Mutating an antibody Fv against a DUF192 domain-containing protein

The target is a DUF192 domain-containing protein from Candidatus Kaiserbacteria: MQNSAQTPLPVAATQNPASSTVRIGGETLRVTVAATEAARERGLSGRTGLLGDEGMLFVFPRDGTYAFWMKDMLFSIDIIWISPGGRIVHVAPNVSPATYPEDFVSPASARYVLEVPAGFVDAHGVKVGDIVGL

The starting Fv, with VH and VL each numbered sequentially: VH: EVQLVESGGGLVQPGGSLRLSCAASGFTFSDYLMHWVRQAPGKGLEWVAVINPEFGKTAYADSVKGRFTISADTSKNTAYLQMNSLRAEDTAVYYCARHGGVTEPSLAYWGQGTLVTVSS VL: DIQMTQSPSSLSASVGDRVTITCRASQDIGYSLAWYQQKPGKAPKLLIYSADKLQSGVPSRFSGSGSGTDFTLTISSLQPEDFATYYCQQFYDTPLTFGQGTKVEIK

A model of the two together, with the target as the first chain:
């Protein structure tokens, strides 16, 4: 069984979003969208990397405080929690596979989570309060 | 210059064991995922396993799960493939390969390979 | 597992021809694809990574294109040294599967 940086939570199936790009920190990222429960549980597990202009966008059917972990991850990432309006509400930078089974949880409600290669947040000055173009 | 040198191949009977080594130089070993890929005579390439040497995290092809173990010793800049319960279909040239980097997934550098022959 | 299907299995072409080799993934893999060249008796050599990015030291006559499920390796003007077998490989999910190969013969 493969798990991603997301803890297993039962969530009703959702529709895929229309957009496959995200604007953040002055960059345009191509994203794989994880909008179903199965896709969110898998996350980036089994991947050996992300392209420098690539990320994974987790889309939830409801606002919530979603927990993520590094189970079965092969590389480090930055985790970015985003409100329904596109504002960054929390960032966990440089999250290592060695942290599992630690959970990473936003203190504020989010609708989206963006996972990017570790170091992206620092390299582009990404901060809580920034607006993400979804 | 990135260099990868495989060793440890040879003739082994079915059910036997063999340990391959991949000695690496020319880069910071713990910064890159290391892979094993094999090629049966006259056949195509088959990915076998990967390790993150920094954290010891691994993944395997289904055909080798439970029989093969990839490992790494960062103090020796060496990756290993322990092969147990060998079968005739494991006969192949085994290559080690260095990953291109987390943001550039690929098998960017390859060794010259070591031949494993599983035969009665 | 993600299956990678190459076409054609083999081809013959003349020096100077434009050659195209295709690779189809059994599911959307985004841009997570690499192309390799292998000459007889030698280890594979990376040509293209991330679907369309040329590896350092690889001649500019090689190019990659595509995303999602359909990918193409192009050799714009075939040279005698391009006789080889070409493989694609997906990097979207382990196991990191290869296509079955395309043998290019110069004639």
């Amino acid at each position: 069984m493969q798990n991603s940086a997301q803890t297993p939570l039962p969530v009703a199936a959702t529709q895929n979003p229309a957009s496959s790009t995200v604007r953040i920190g002055g960059e345009t990222l191509r994203v794989t969208v994880a909008a179903t429960e199965a896709a969110r549980e898998r996350g980036l597990s089994g991947r050996t990397g992300l392209l420098g202009d690539e990320g994974m966008l987790f889309v939830f059917p409801r606002d919530g405080t979603y927990a993520f972990w590094m189970k079965d991850m092969l590389f480090s990432i930055d985790i970015i929690w985003i409100s329904p309006g596109g504002r960054i509400v929390h960032v966990a930078p440089n999250v290592s596979p060695a942290t599992y089974p630690e959970d990473f949880v936003s203190p504020a409600s989010a609708r989206y989570v963006l996972e990017v290669p570790a170091g992206f947040v620092d390299a582009h000055g990404v901060k809580v309060g920034d607006i993400v173009g979804l | 210059e990135v260099q990868l040198v495989e060793s440890g191949g040879g003739l082994v009977q079915p059910g036997g064991s063999l340990r391959l080594s991949c000695a690496a130089s020319g880069f910071t070993f713990s910064d890159y995922l290391m892979h094993w890929v094999r090629q049966a005579p006259g056949k195509g390439l088959e990915w076998v396993a990967v390790i993150n040497p920094e954290f010891g995290k691994t993944a395997y092809a289904d055909s080798v799960k439970g029989r093969f173990t990839i490992s790494a010793d960062t103090s020796k800049n060496t990756a290993y493939l322990q092969m147990n319960s060998l079968r005739a279909e494991d006969t192949a040239v085994y290559y080690c390969a260095r990953h291109g980097g987390v943001t550039e997934p690929s098998l960017a550098y390859w060794g010259q390979g070591t031949l494993v022959t599983v035969s009665s | 597992d993600i299956q990678m299907t190459q076409s054609p299995s083999s081809l013959s072409a003349s020096v100077g021809d434009r050659v195209t080799i295709t690779c189809r993934a059994s599911q959307d893999i985004g841009y997570s694809l690499a192309w390799y060249q292998q000459k007889p008796g030698k280890a594979p050599k990376l040509l293209i990574y991330s679907a369309d990015k040329l590896q350092s030291g690889v001649p500019s006559r090689f190019s990659g294109s595509g995303s999602g499920t359909d990918f193409t390796l192009t050799i714009s003007s075939l040279q005698p040294e391009d006789f080889a077998t070409y493989y694609c490989q997906q990097f979207y999910d382990t196991p990191l599967t290869f296509g079955q190969g395309t043998k290019v013969e110069i004639k």

Every structure and binding outcome described here is a computational prediction, not a measurement.

1. The reference, meaning the best design so far, is at first the starting Fv. Does VH L33->R/VL Y31->R favour or disfavour binding, given that L33 in CDR-H1 rests on target T48 and Y31 in CDR-L1 lies against target R30? It is predicted to disfavour binding strongly. No reliable complex emerges, so there are no new contacts to read. A positive charge may be unwelcome beside R30, or too costly to bury against T48, but the two effects cannot be separated.

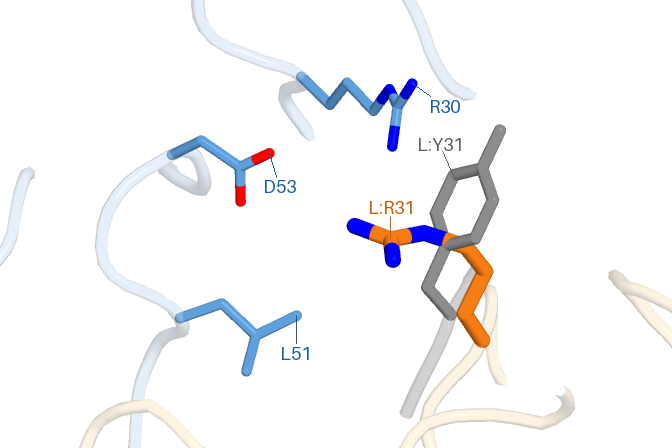
VL Y31->R near target R30, L51 and D53, with the old side chain in gray, the new one in orange and target residues in blue. Here and below, any dashes link polar atoms that lie close in one sampled model; the text counts only contacts that most of the models share.

2. VH L33->V/VL Y31->W changes the same neighbours of target T48 and R30. Is this variant a weaker or stronger partner? Weaker, the prediction suggests. V33 still touches T48, and W31 reaches target S19 as well as R30. VH K57 gains contact with target L74, and VL S50 a backbone hydrogen bond to R30, but VH H99 loses its hold on T48. The shorter valine may fill its space less well, or the larger ring may shift the fit.

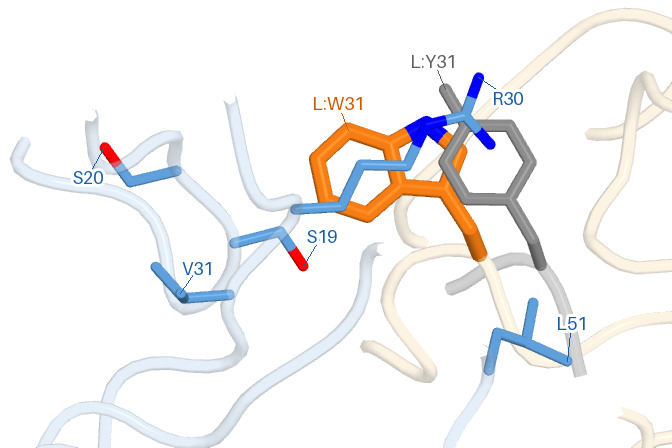
VL Y31->W with target S19, S20, R30, V31 and L51.

3. VL D93, in CDR-L3, forms a salt bridge with R42 on a target helix. Weaker or stronger: the binder with VL D93->P? Weaker, as modelled. Proline only grazes target G46 and R47. The likely cost is giving up R42 with nothing substantial in exchange.

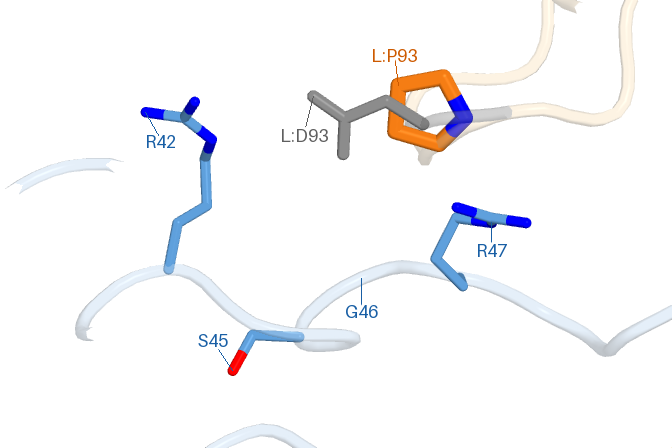
VL D93->P with target R42, S45, G46 and R47.

4. VH T103, in CDR-H3, sits against target G52 and P117. Is VH T103->I affinity-enhancing, affinity-reducing or neutral? Affinity-reducing, by prediction. Isoleucine keeps both contacts, adds target L51 and makes a backbone-to-backbone hydrogen bond with target L50. These gains do not explain the decline, though the small, polar threonine may simply suit this spot better.

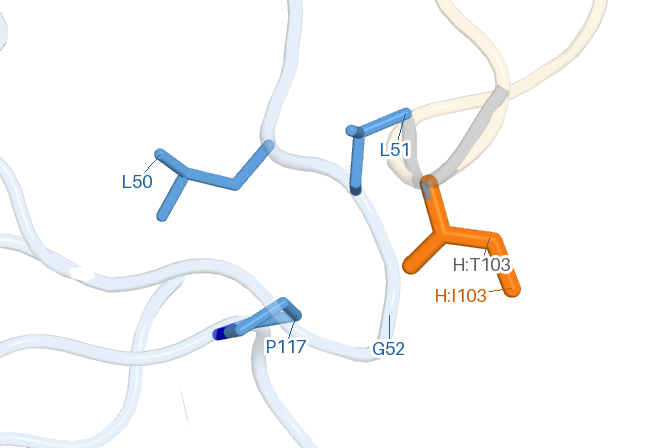
VH T103->I with target L50, L51, G52 and P117.

5. VL S50, in CDR-L2, touches target L51, while VL D93 pairs with target R42. What would you expect from VL S50->Y/VL D93->S? Expect weaker binding, probably. Y50 spans target R30 and L51, but S93 merely brushes G46 and R47. Contact with target T48 passes from VH H99 to VH P105. Losing R42 is a plausible cause, as with proline, although the tyrosine's own effect is unknown.

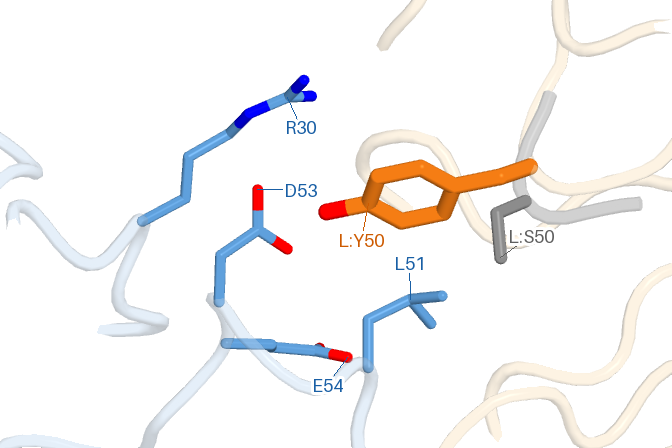
VL S50->Y with target R30, L51, D53 and E54.

6. In CDR-H2, VH N52 hydrogen-bonds to the backbone of target L74, and VH F55 covers target S96, P97 and A98. Would VH N52->M/VH F55->D strengthen the grip? No, it is predicted to weaken the grip greatly. The complex cannot be modelled with confidence. Methionine cannot reproduce the amide's hydrogen bond, and aspartate brings charge to a largely nonpolar patch, so either could be responsible.

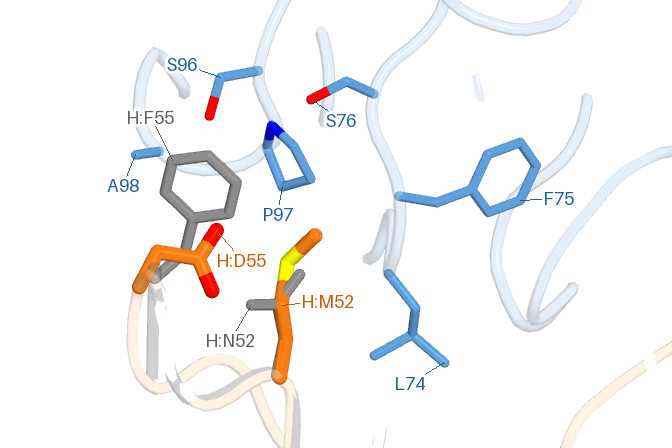
VH N52->M/VH F55->D with target L74, F75, S76, S96, P97 and A98.

7. In CDR-L3, VL Y92 lies against target T32 and R47 and makes a backbone hydrogen bond to R47, while VL L96 just reaches target T48. Does VL Y92->W/VL L96->F favour or disfavour binding? It disfavours binding heavily in the calculation. No dependable binding arrangement is found. Two enlarged side chains may crowd the target loop carrying R47 and T48, but neither can be blamed individually.

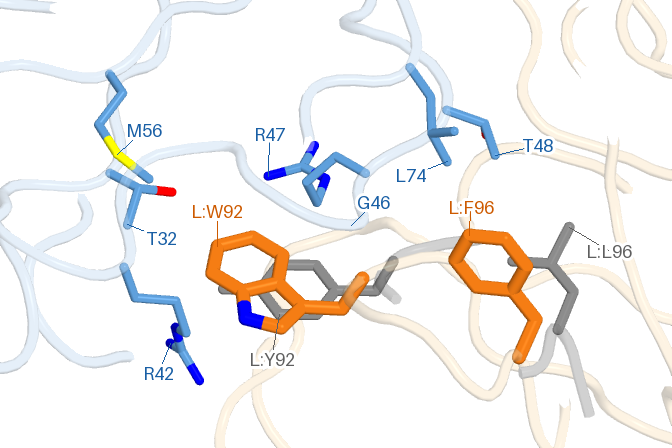
VL Y92->W/VL L96->F with target T32, R42, G46, R47, T48, M56 and L74.

8. VH T58, in CDR-H2, has only glancing contact with target L74. Is the VH T58->I variant a weaker or stronger partner? Weaker, according to the model. Isoleucine gets no better purchase on L74, and elsewhere VH T103 gains a backbone hydrogen bond with target L50. The contacts offer no explanation for the drop.

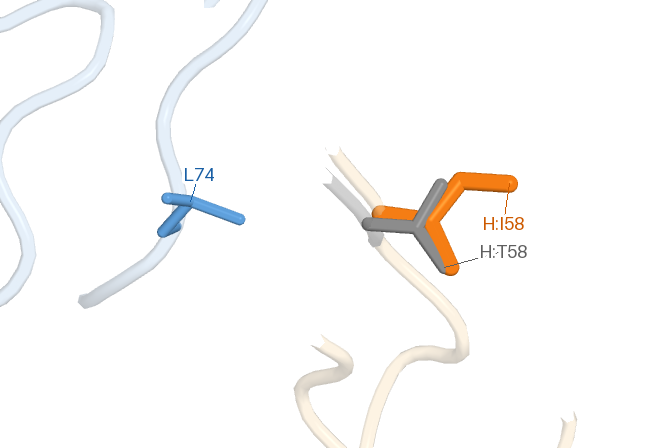
VH T58->I beside target L74.

9. VH P105, in CDR-H3, nestles against target G49 and L51, and VL D93 holds its salt bridge to target R42. Weaker or stronger: the binder with VH P105->W/VL D93->Q? Weaker, by prediction. W105 touches G49, L50 and L51, and Q93 rests against R42 and hydrogen-bonds to it. However, VH T103 leaves target G52 and P117, and VH H99 loses its hydrogen bond to the T48 backbone. The bulky indole may be displacing CDR-H3, though the glutamine could also contribute.

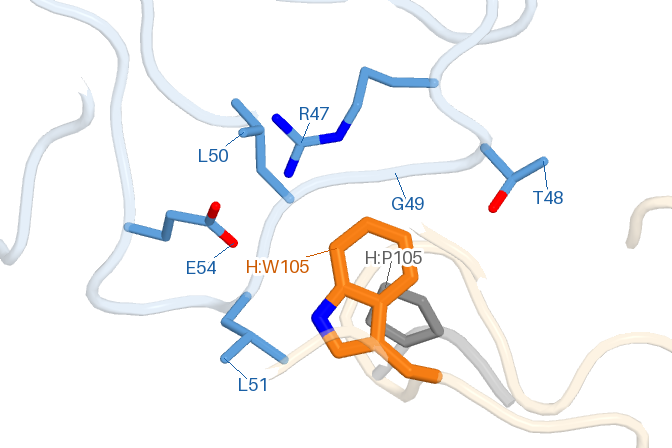
VH P105->W with target R47, T48, G49, L50, L51 and E54.

10. VH T58->W replaces the threonine that skims target L74. Is it affinity-enhancing, affinity-reducing or neutral? Neutral, as computed, so the reference stays. Even tryptophan hardly reaches L74, suggesting that this position has little interface to offer. Why it is tolerated when isoleucine is not remains unclear.

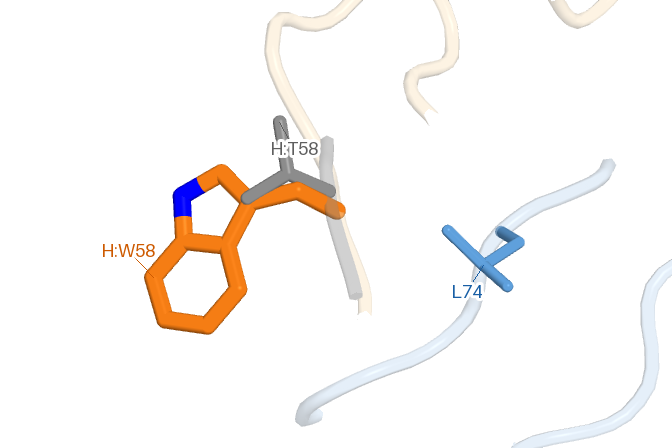
VH T58->W beside target L74.

11. What would you expect if VH P105->W alone replaced the proline lying against target G49 and L51? Expect much weaker binding, on this prediction. Tryptophan spreads along the target loop from R47 to L51, while VL S50 loses L51 and VH H99 loses its hydrogen bond to T48. The ring probably wedges into a space too small for it. The decline is steeper than in trial 9, so the glutamine there may have softened the damage.

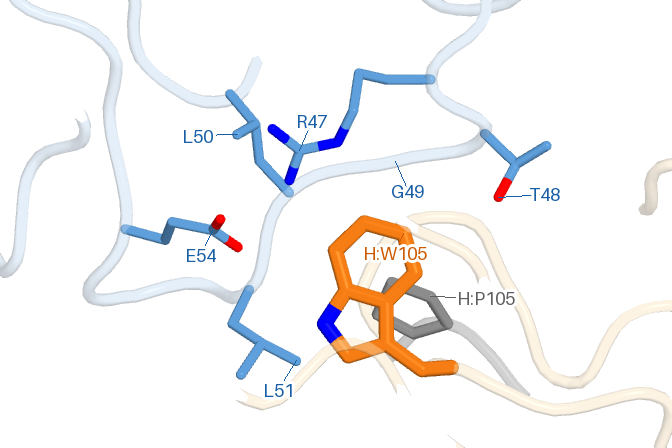
VH P105->W with target R47, T48, G49, L50, L51 and E54.

12. VL Y92 contacts target T32 and R47, with a backbone hydrogen bond to the latter. Would VL Y92->F strengthen the grip? Yes, it is predicted to strengthen binding, and the variant becomes the reference. F92 keeps both interactions with R47, although T32 drops out of contact in this model. The contacts alone do not explain the gain. Perhaps the hydroxyl was paying a cost for burial without a good partner.

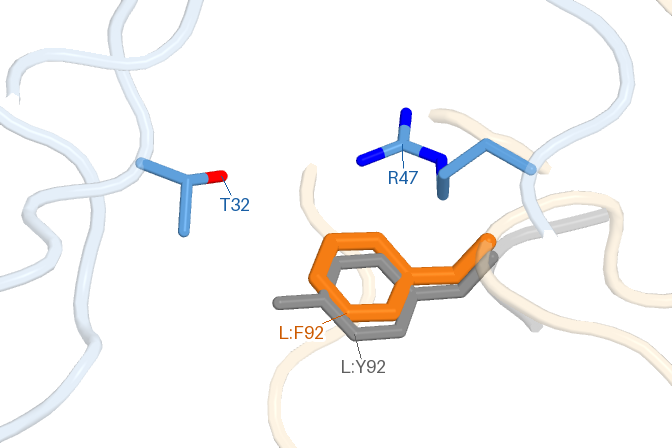
VL Y92->F with target T32 and R47.

13. With VL F92 in place, does VL D93->Y favour or disfavour binding when it replaces the salt bridge to target R42? It favours binding in the model and is carried forward into the reference. Y93 lies along target R42, S45, G46 and R47 and hydrogen-bonds to the backbone of G43. Broad aromatic contact anchored by a hydrogen bond seems to repay the lost charge pair, which proline and serine had little means of doing.

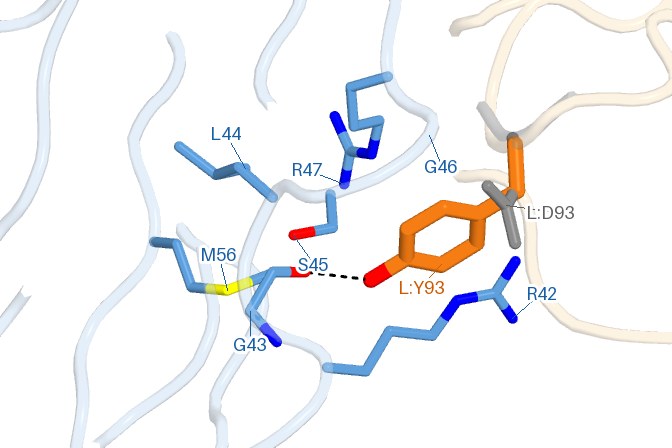
VL D93->Y with target R42, G43, L44, S45, G46, R47 and M56.

14. VL Y31 still leans on R30, in a target strand. Is the VL Y31->F variant a weaker or stronger partner? Apparently neither, as predicted binding is about the same, and the reference keeps its tyrosine. Phenylalanine meets R30 too, which suggests that the ring makes the contact and the hydroxyl matters little.

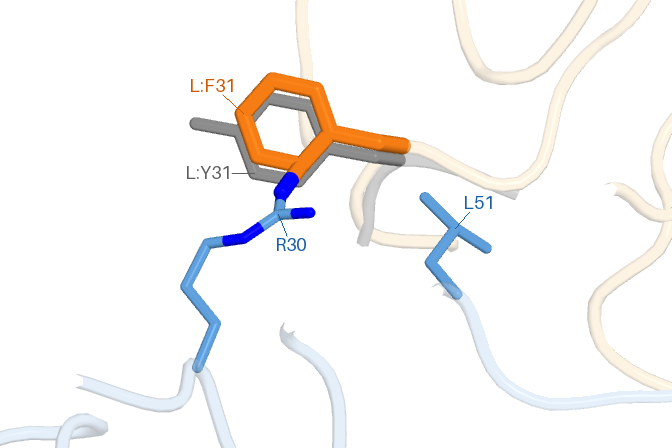
VL Y31->F with target R30 and L51.

15. VH L33 rests on target T48, and VH P105 on target G49 and L51. Weaker or stronger: the binder with VH L33->M/VH P105->A? Stronger, by prediction, and both mutations enter the reference. M33 reaches target L74 as well as T48, while A105 scarcely meets L51, which VH T103 now contacts. VH V50 loses L74, and VH H99 loses its hydrogen bond to T48, so that bond is evidently dispensable. Flexible methionine may fill the gap better, and alanine may let CDR-H3 settle, but the credit cannot be divided.

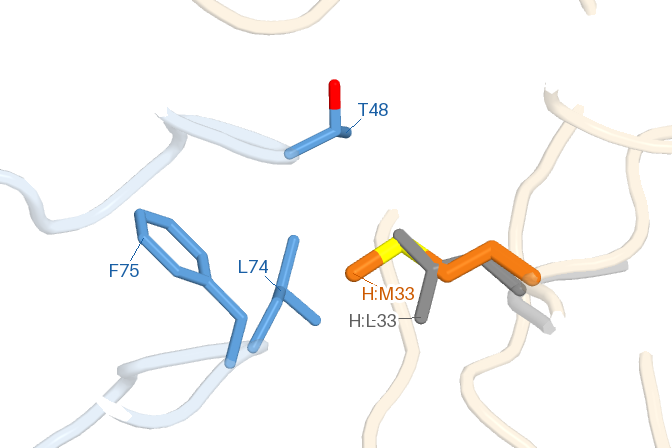
VH L33->M with target T48, L74 and F75.

The best design overall carries VH L33->M/VH P105->A/VL Y92->F/VL D93->Y. It is predicted to bind far better than the starting Fv, and its interface is modelled with confidence.

Its sequence is: VH: EVQLVESGGGLVQPGGSLRLSCAASGFTFSDYMMHWVRQAPGKGLEWVAVINPEFGKTAYADSVKGRFTISADTSKNTAYLQMNSLRAEDTAVYYCARHGGVTEASLAYWGQGTLVTVSS VL: DIQMTQSPSSLSASVGDRVTITCRASQDIGYSLAWYQQKPGKAPKLLIYSADKLQSGVPSRFSGSGSGTDFTLTISSLQPEDFATYYCQQFFYTPLTFGQGTKVEIK

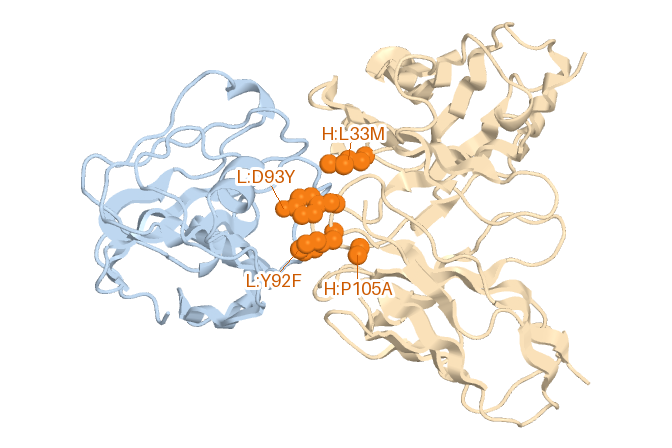
The whole final complex, with the target in pale blue, the binder in pale orange and side chains that differ from the start as orange spheres.

The predictions favour a binder that follows the target's R42 to G52 stretch closely. In CDR-L3, that means phenylalanine at VL 92 against R47 and, in the final model, T32, with tyrosine at VL 93 covering R42 and bonding to the G43 backbone. Main-chain hydrogen bonds from VL T94 to target G46 and from VH V102 to target L50 persist from start to finish, though neither position was varied.

Around target T48, L51 and L74, the favoured pairing is a flexible, nonpolar methionine at VH 33 with a small alanine at VH 105, while VH 103 does better as threonine than isoleucine. Target R30 accepts tyrosine or phenylalanine at VL 31. The best design also retains VH N52 on the L74 backbone and VH F55 on S96 and P97.

The predictions argue against tryptophan at VH 105, proline at VL 93 and isoleucine at VH 58. They also disfavour, as pairs, arginines at VH 33 and VL 31, larger rings at VL 92 and 96, and methionine with aspartate at VH 52 and 55. Touching more of this target does not by itself improve predicted binding, and added bulk seems to pay only where there is room for it.